Changing a nanobody against sporulation protein YqfC

The starting design is a 112-residue nanobody that sits against strands and neighbouring loops of sporulation protein YqfC from a Bacillota bacterium. All structures and all shifts in binding described here are computed, not measured.

Target sequence, possibly a single domain: MAKAFKGKLLQQLTNAFELPPDVVLNYPRITITGSVQLLMENHKGLILYEPDKIRIRTEQGEAVITGSHLKIDSLLSSEIRINGHIDGVQFLGSKG

Starting nanobody: EVQLVESGGGLVQAGGSLRLSCVASGITISNDVMAWYRQPPGNERDWVATILGDSTAYADSVKGRFTVSRDNAKNTLYLQMNSLEPEDTATYYCWDYNNKIWGQGTLVTVSS

Modelled complex:
């Protein structure tokens, strides 16, 4: 009785803590410093670049950065760095 | 008149190379975020590469094979395409994010 219960509980805890590493690697990572700088890693390209709105493609859809005086400081395959006044970040999915 | 004019497209065998040019007139592109897009037959335009100053970014499907560059003295954007595959067949367009201007496109056909 105690032996079987302990084994089942341990398996449930193992399943709850395991995350697929490739799912994490496919997600965009966004780091925001105050409301003045945004760094986005693992992007899939720039869609739109305006002073109040920047749209960036992701594996899952789009990230939309809103604000004012937005300017791309650096644009590399690994990352996009944005300066300005950042009001918000919204994620839009590719599937309905 | 503000224009972006692409050239350098054509028919090439798989494994071959082409260099595309995009000449800007009526605007100076040296400080702009510039990109190459491509539209395969019957499909939407796909992002290929973007350049801002010295920084460049590429779609996964072209990394290591394509190189975007700029000659500010000639007001010209380039795309060097190496190791071409049939899947690279598309009309290639130059895009200026700052001025919101497309070029007319140049057709690249890669035969097997």
């Amino acid at each position: 009785m105690a032996k079987a219960f302990k084994g089942k509980l341990l398996q449930q805890l193992t399943n709850a803590f395991e995350l697929p590493p490739d799912v994490v690697l496919n997600y965009p990572r966004i780091t925001i410093t105050g409301s003045v700088q945004l760094l986005m890693e693992n992007h899939k390209g720039l869609i739109l670049y305006e002073p109040d709105k920047i749209r960036i493609r992701t594996e899952q859809g789009e990230a939309v950065i809103t604000g004012s005086h937005l300017k791309i400081d650096s644009l590399l395959s690994s990352e996009i760095r944005i300066n300005g006044h950042i009001d918000g970040v919204q994620f839009l999915g590719s599937k309905g | 008149e503000v224009q972006l004019v692409e050239s350098g497209g054509g028919l090439v065998q798989a494994g071959g190379s082409l260099r595309l040019s995009c000449v800007a007139s009526g605007i100076t592109i040296s400080n702009d975020v510039m990109a190459w897009y491509r539209q395969p037959p019957g499909n939407e335009r796909d992002w290929v590469a973007t350049i801002l100053g010295d920084s460049t970014a590429y779609a996964d499907s072209v990394k290591g094979r394509f190189t975007v560059s700029r000659d500010n003295a000639k007001n010209t954007l380039y795309l060097q395409m190496n190791s071409l595959e049939p899947e690279d067949t598309a009309t290639y367009y130059c895009w200026d994010y700052n001025n919101k201007i497309w070029g007319q496109g140049t057709l690249v056909t890669v035969s097997s």

Numbering runs sequentially along each chain, and residues belong to the nanobody unless marked as the target's. CDR2 lies along target I72 and L75 to S77. CDR1 touches target Y49, CDR3 meets the target between L46 and E50, and the framework reaches target K44 to L46. Each round alters the best design so far, called the parent.

1. Q: V33 in CDR1 rests against target Y49, and A57 in CDR2 against target L75 and L76. V33Y with A57W would impair recognition of the target. True?
A: True, predicted recognition is greatly impaired, and the parent stays. No reliable binding arrangement emerges. Either aromatic ring may be too bulky, but their effects cannot be separated.

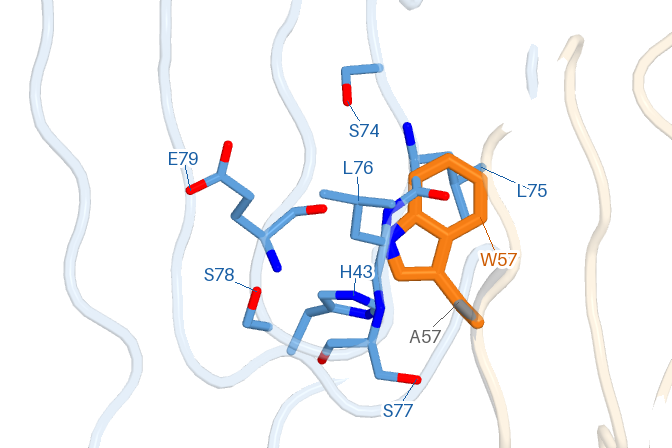
A57W is laid onto the parent's pose near target H43 and S74 to E79, with the old side chain gray, the new one orange and target residues blue. Dashes in these pictures mark polar contacts in a single prediction; the text follows the consensus of the predictions, so the two can differ.

2. Q: L52 in CDR2 contacts target I72 and L75, while N98 in CDR3 only grazes target Y49. Does L52K with N98Y favour binding or disfavour it?
A: The pair strongly disfavours predicted binding and is dropped. The variant's placement is uncertain. A charged lysine may suit those hydrophobic neighbours poorly, though N98Y could also be responsible.

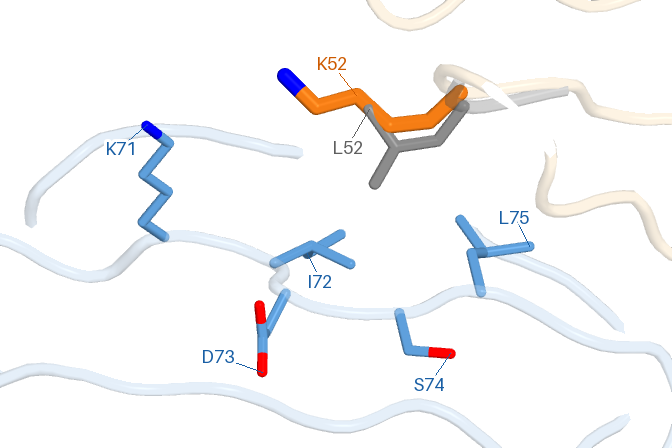
L52K is overlaid on the parent's pose beside target K71 to L75.

3. Q: T56 in CDR2 forms backbone-to-backbone hydrogen bonds with target L75 and S77. Would the T56N variant bind better or worse than the parent?
A: Better, by prediction, so T56N is carried forward. N56 keeps the bond to target L75 but not to S77, and K100 loses its hydrogen bond to the backbone of target Y49. These contacts do not explain the gain.

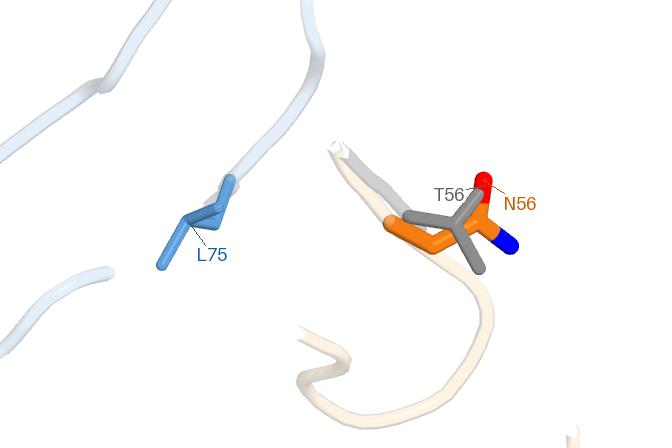
T56N is shown beside target L75.

4. Q: S55 in CDR2 hydrogen-bonds to the backbone of target L75 and touches target L75 and L76. Would S55D be a gain or a loss for binding?
A: A predicted gain, and S55D joins the parent. Aspartate retains those contacts and adds a hydrogen bond to target S74. Its carboxylate may suit the polar groups along this strand better than a hydroxyl does.

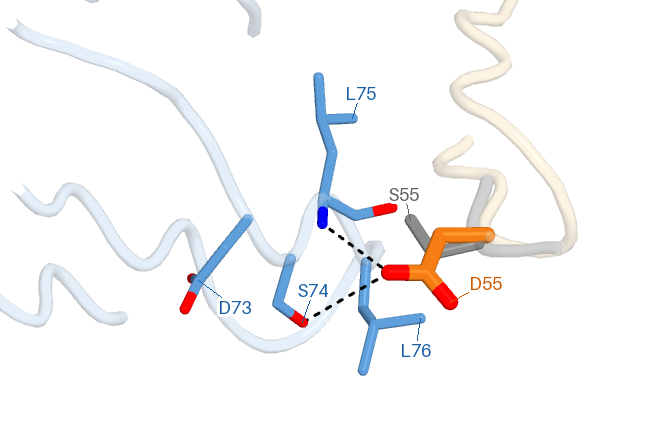
S55D is shown with target D73 to L76.

5. Q: A57 now lies against target L76. Is binding lost with A57M?
A: Yes, predicted binding declines steeply, so alanine stays. The new contacts cannot be assigned with confidence. Methionine probably needs more room than is available where CDR2 runs close to the target's backbone.

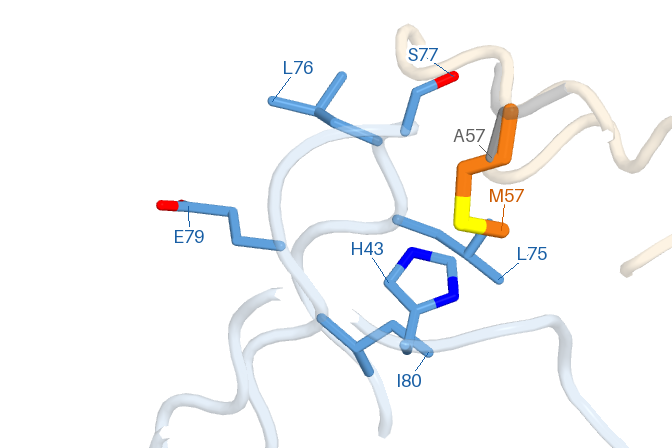
A57M is overlaid on the parent's pose near target H43, L75 to S77, E79 and I80.

6. Q: L52 touches target I72 and L75. D55 hydrogen-bonds to target S74 and the L75 backbone, and leans on target L75 and L76. L52A with D55E would impair recognition. True?
A: True, recognition is expected to suffer badly, and neither change is kept. No dependable pose is found. Alanine may give up hydrophobic packing, or glutamate may carry its charge too far out; neither change is tested alone.

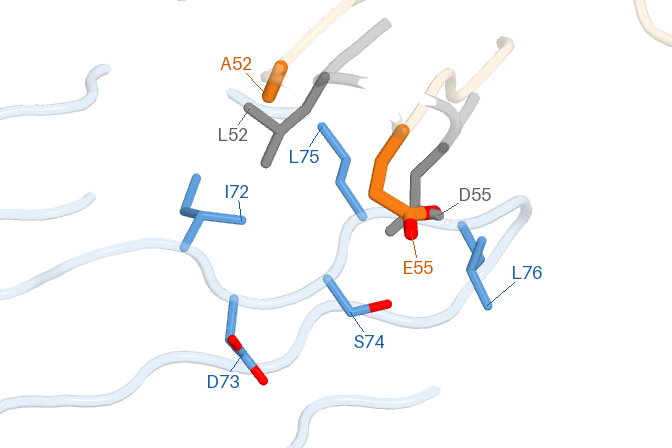
D55E and L52A are shown with target I72 to L76.

7. Q: L52 sits against target I72 and L75, and the backbone of Y58 in CDR2 hydrogen-bonds to target S77. Does L52M with Y58N favour binding or disfavour it?
A: The pair favours modelled binding, and both changes enter the parent. M52 keeps leucine's contacts and also reaches target S74, while D55 loses its hydrogen bond to that serine. N58 preserves the backbone bond. Flexible methionine may fit the strand more closely, but the gain could come from either change.

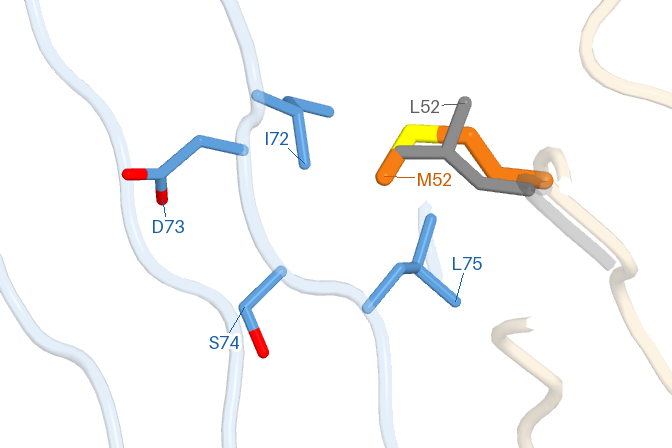
L52M is shown with target I72 to L75.

8. Q: V33 rests against target Y49. Would the V33N variant bind better or worse than the parent?
A: Far worse, by prediction, so valine remains. The variant has no trustworthy pose. A polar amide is probably a poor substitute for a compact hydrophobic group beside the tyrosine ring.

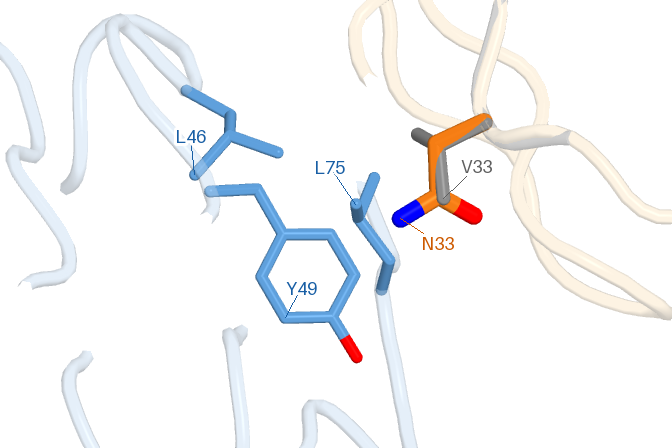
V33N is overlaid on the parent's pose near target L46, Y49 and L75.

9. Q: D55 hydrogen-bonds to the backbone of target L75 and touches target L75 and L76. Would D55S be a gain or a loss for binding?
A: A predicted loss, and aspartate stays. Serine keeps the hydrogen bond but gives up the packing. This parent already lacks the bond to target S74, so aspartate's advantage seems to go beyond that contact, perhaps lying in its shape or charge.

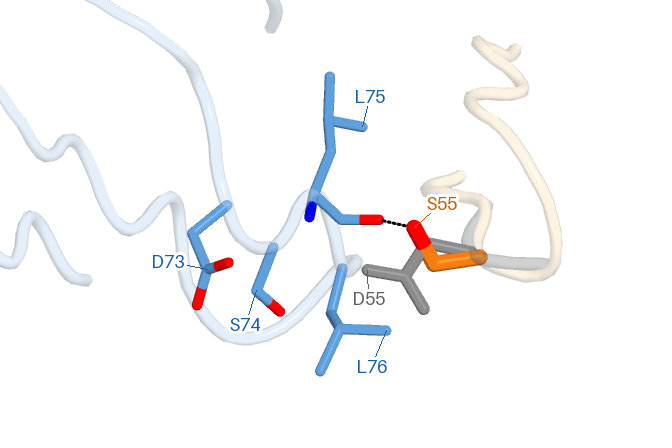
D55S is shown with target D73 to L76.

10. Q: K100 in CDR3 lies against target E50 and, in this parent, forms a salt bridge with it. Is binding lost with K100R?
A: Yes, computed binding falls sharply, and lysine is retained. Arginine makes both the same contact and the salt bridge, so the contacts leave the loss unexplained. Positive charge alone appears insufficient.

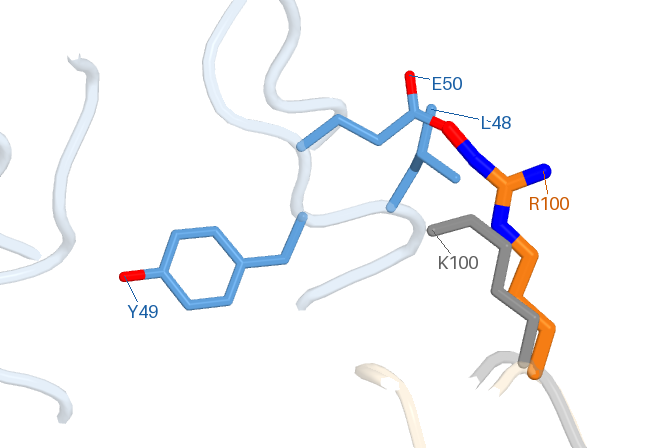
K100R is shown with target L48, Y49 and E50.

11. Q: Y97 in CDR3 hydrogen-bonds to the backbone of target L46 and lies against target L46 and I47. Y97I would impair recognition. True?
A: True, predicted recognition is impaired, and tyrosine stays. Isoleucine touches only target L46, and K100 stops packing against target E50. The loss probably reflects a shorter side chain with no hydroxyl to offer the target's backbone.

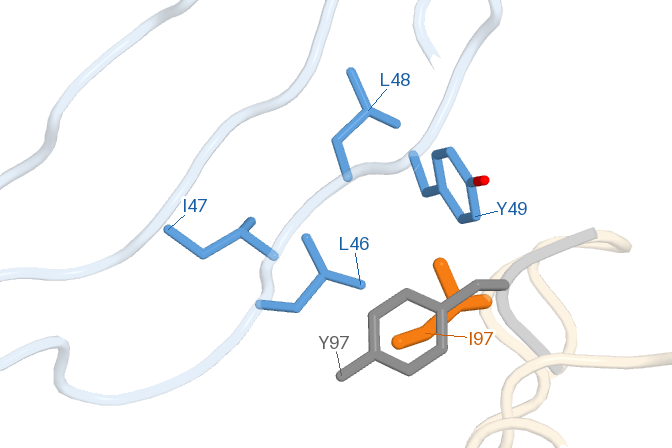
Y97I is shown with target L46 to Y49.

12. Q: A57 contacts target L76. Does A57L favour binding or disfavour it?
A: It heavily disfavours predicted binding and is discarded. No convincing arrangement results. Leucine fares as methionine does, suggesting that space here is too tight even for a hydrophobic side chain that would otherwise suit its neighbour.

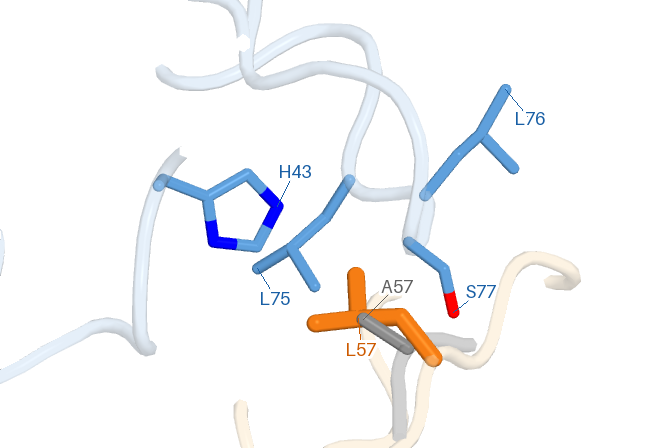
A57L is overlaid on the parent's pose near target H43 and L75 to S77.

13. Q: T50 in CDR2 touches target L75. Would the T50Y variant bind better or worse than the parent?
A: It is expected to bind much worse, so threonine remains. Its placement on the target is unresolved. A large ring may crowd a site that accommodates the small threonine.

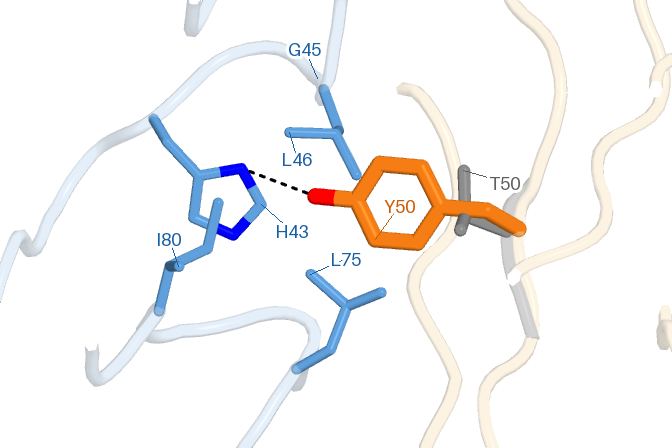
T50Y is shown with target H43, G45, L46, L75 and I80.

14. Q: D55 lies against target L75 and L76, with a hydrogen bond to the former's backbone. Would D55T be a gain or a loss for binding?
A: A large predicted loss, leaving the parent unchanged. Threonine keeps all these contacts, so they do not account for the result. Like serine it lacks the negative charge, and its branching might impose a further cost.

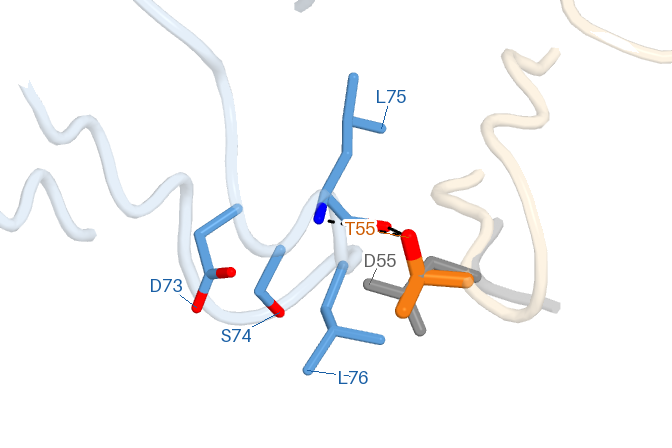
D55T is shown with target D73 to L76.

15. Q: D55 contacts target L75 and L76, Y97 contacts target L46 and I47, and each hydrogen-bonds to the target's backbone. Is binding lost with D55S and Y97K together?
A: Yes, modelled binding declines severely, and both are dropped. No pose is reliable enough to reveal contacts. D55S alone costs less in round 9, so Y97K probably adds harm by replacing an aromatic ring with a charged chain beside hydrophobic residues.

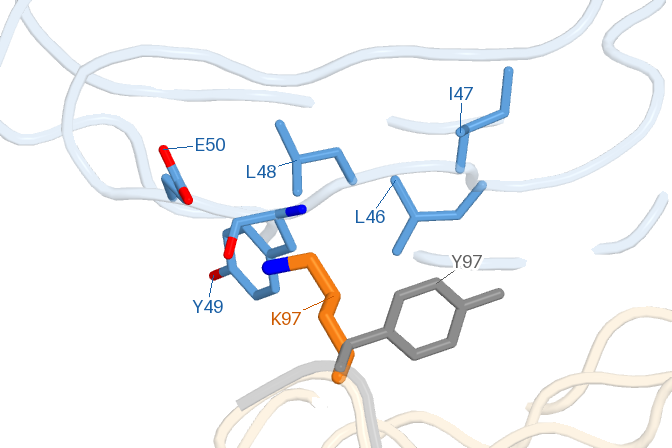
Y97K is overlaid on the parent's pose beside target L46 to E50.

16. Q: T50 rests against target L75. T50D would impair recognition. True?
A: True, predicted recognition is much poorer, and threonine stays. The variant cannot be placed confidently. Aspartate is close to threonine in size, so the likely problem is a charge pressed against leucine.

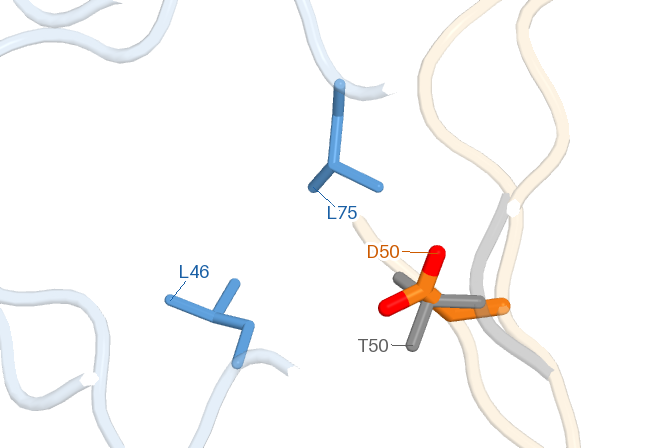
T50D is overlaid on the parent's pose near target L46 and L75.

The best design comes from round 7 and carries L52M, S55D, T56N and Y58N. It is predicted to bind far better than the start, with a confidently modelled interface.

Final nanobody: EVQLVESGGGLVQAGGSLRLSCVASGITISNDVMAWYRQPPGNERDWVATIMGDDNANADSVKGRFTVSRDNAKNTLYLQMNSLEPEDTATYYCWDYNNKIWGQGTLVTVSS

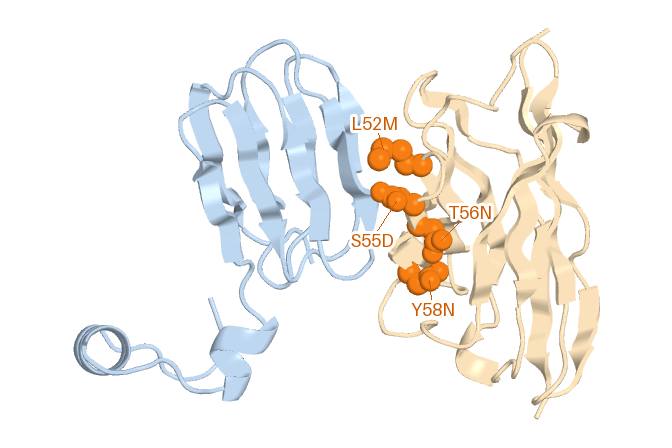
The final complex shows the target in pale blue and the nanobody in pale orange, with side chains that differ from the start as orange spheres.

The predictions favour a CDR2 that follows target I72 to S77 closely, with aspartate at 55, asparagine at 56, and methionine at 52 paired with asparagine at 58. Positions 56 and 58 bond through their backbones, so their side-chain roles remain unclear. Compact residues are preferred against the target's hydrophobic side chains: V33 on target Y49, T50 on target L75 and A57 on target L76.

In CDR3, the predictions favour tyrosine at 97 for packing and a hydrogen bond to the backbone of target L46, and lysine at 100 opposite target E50. Framework Y37, W47 and D60 hold target K44 to L46, though no round tests them. The predictions argue against extra bulk at 50 or 57, an acid at 50, an amide at 33, serine or threonine at 55, loss of the tyrosine at 97, and even the conservative K100R.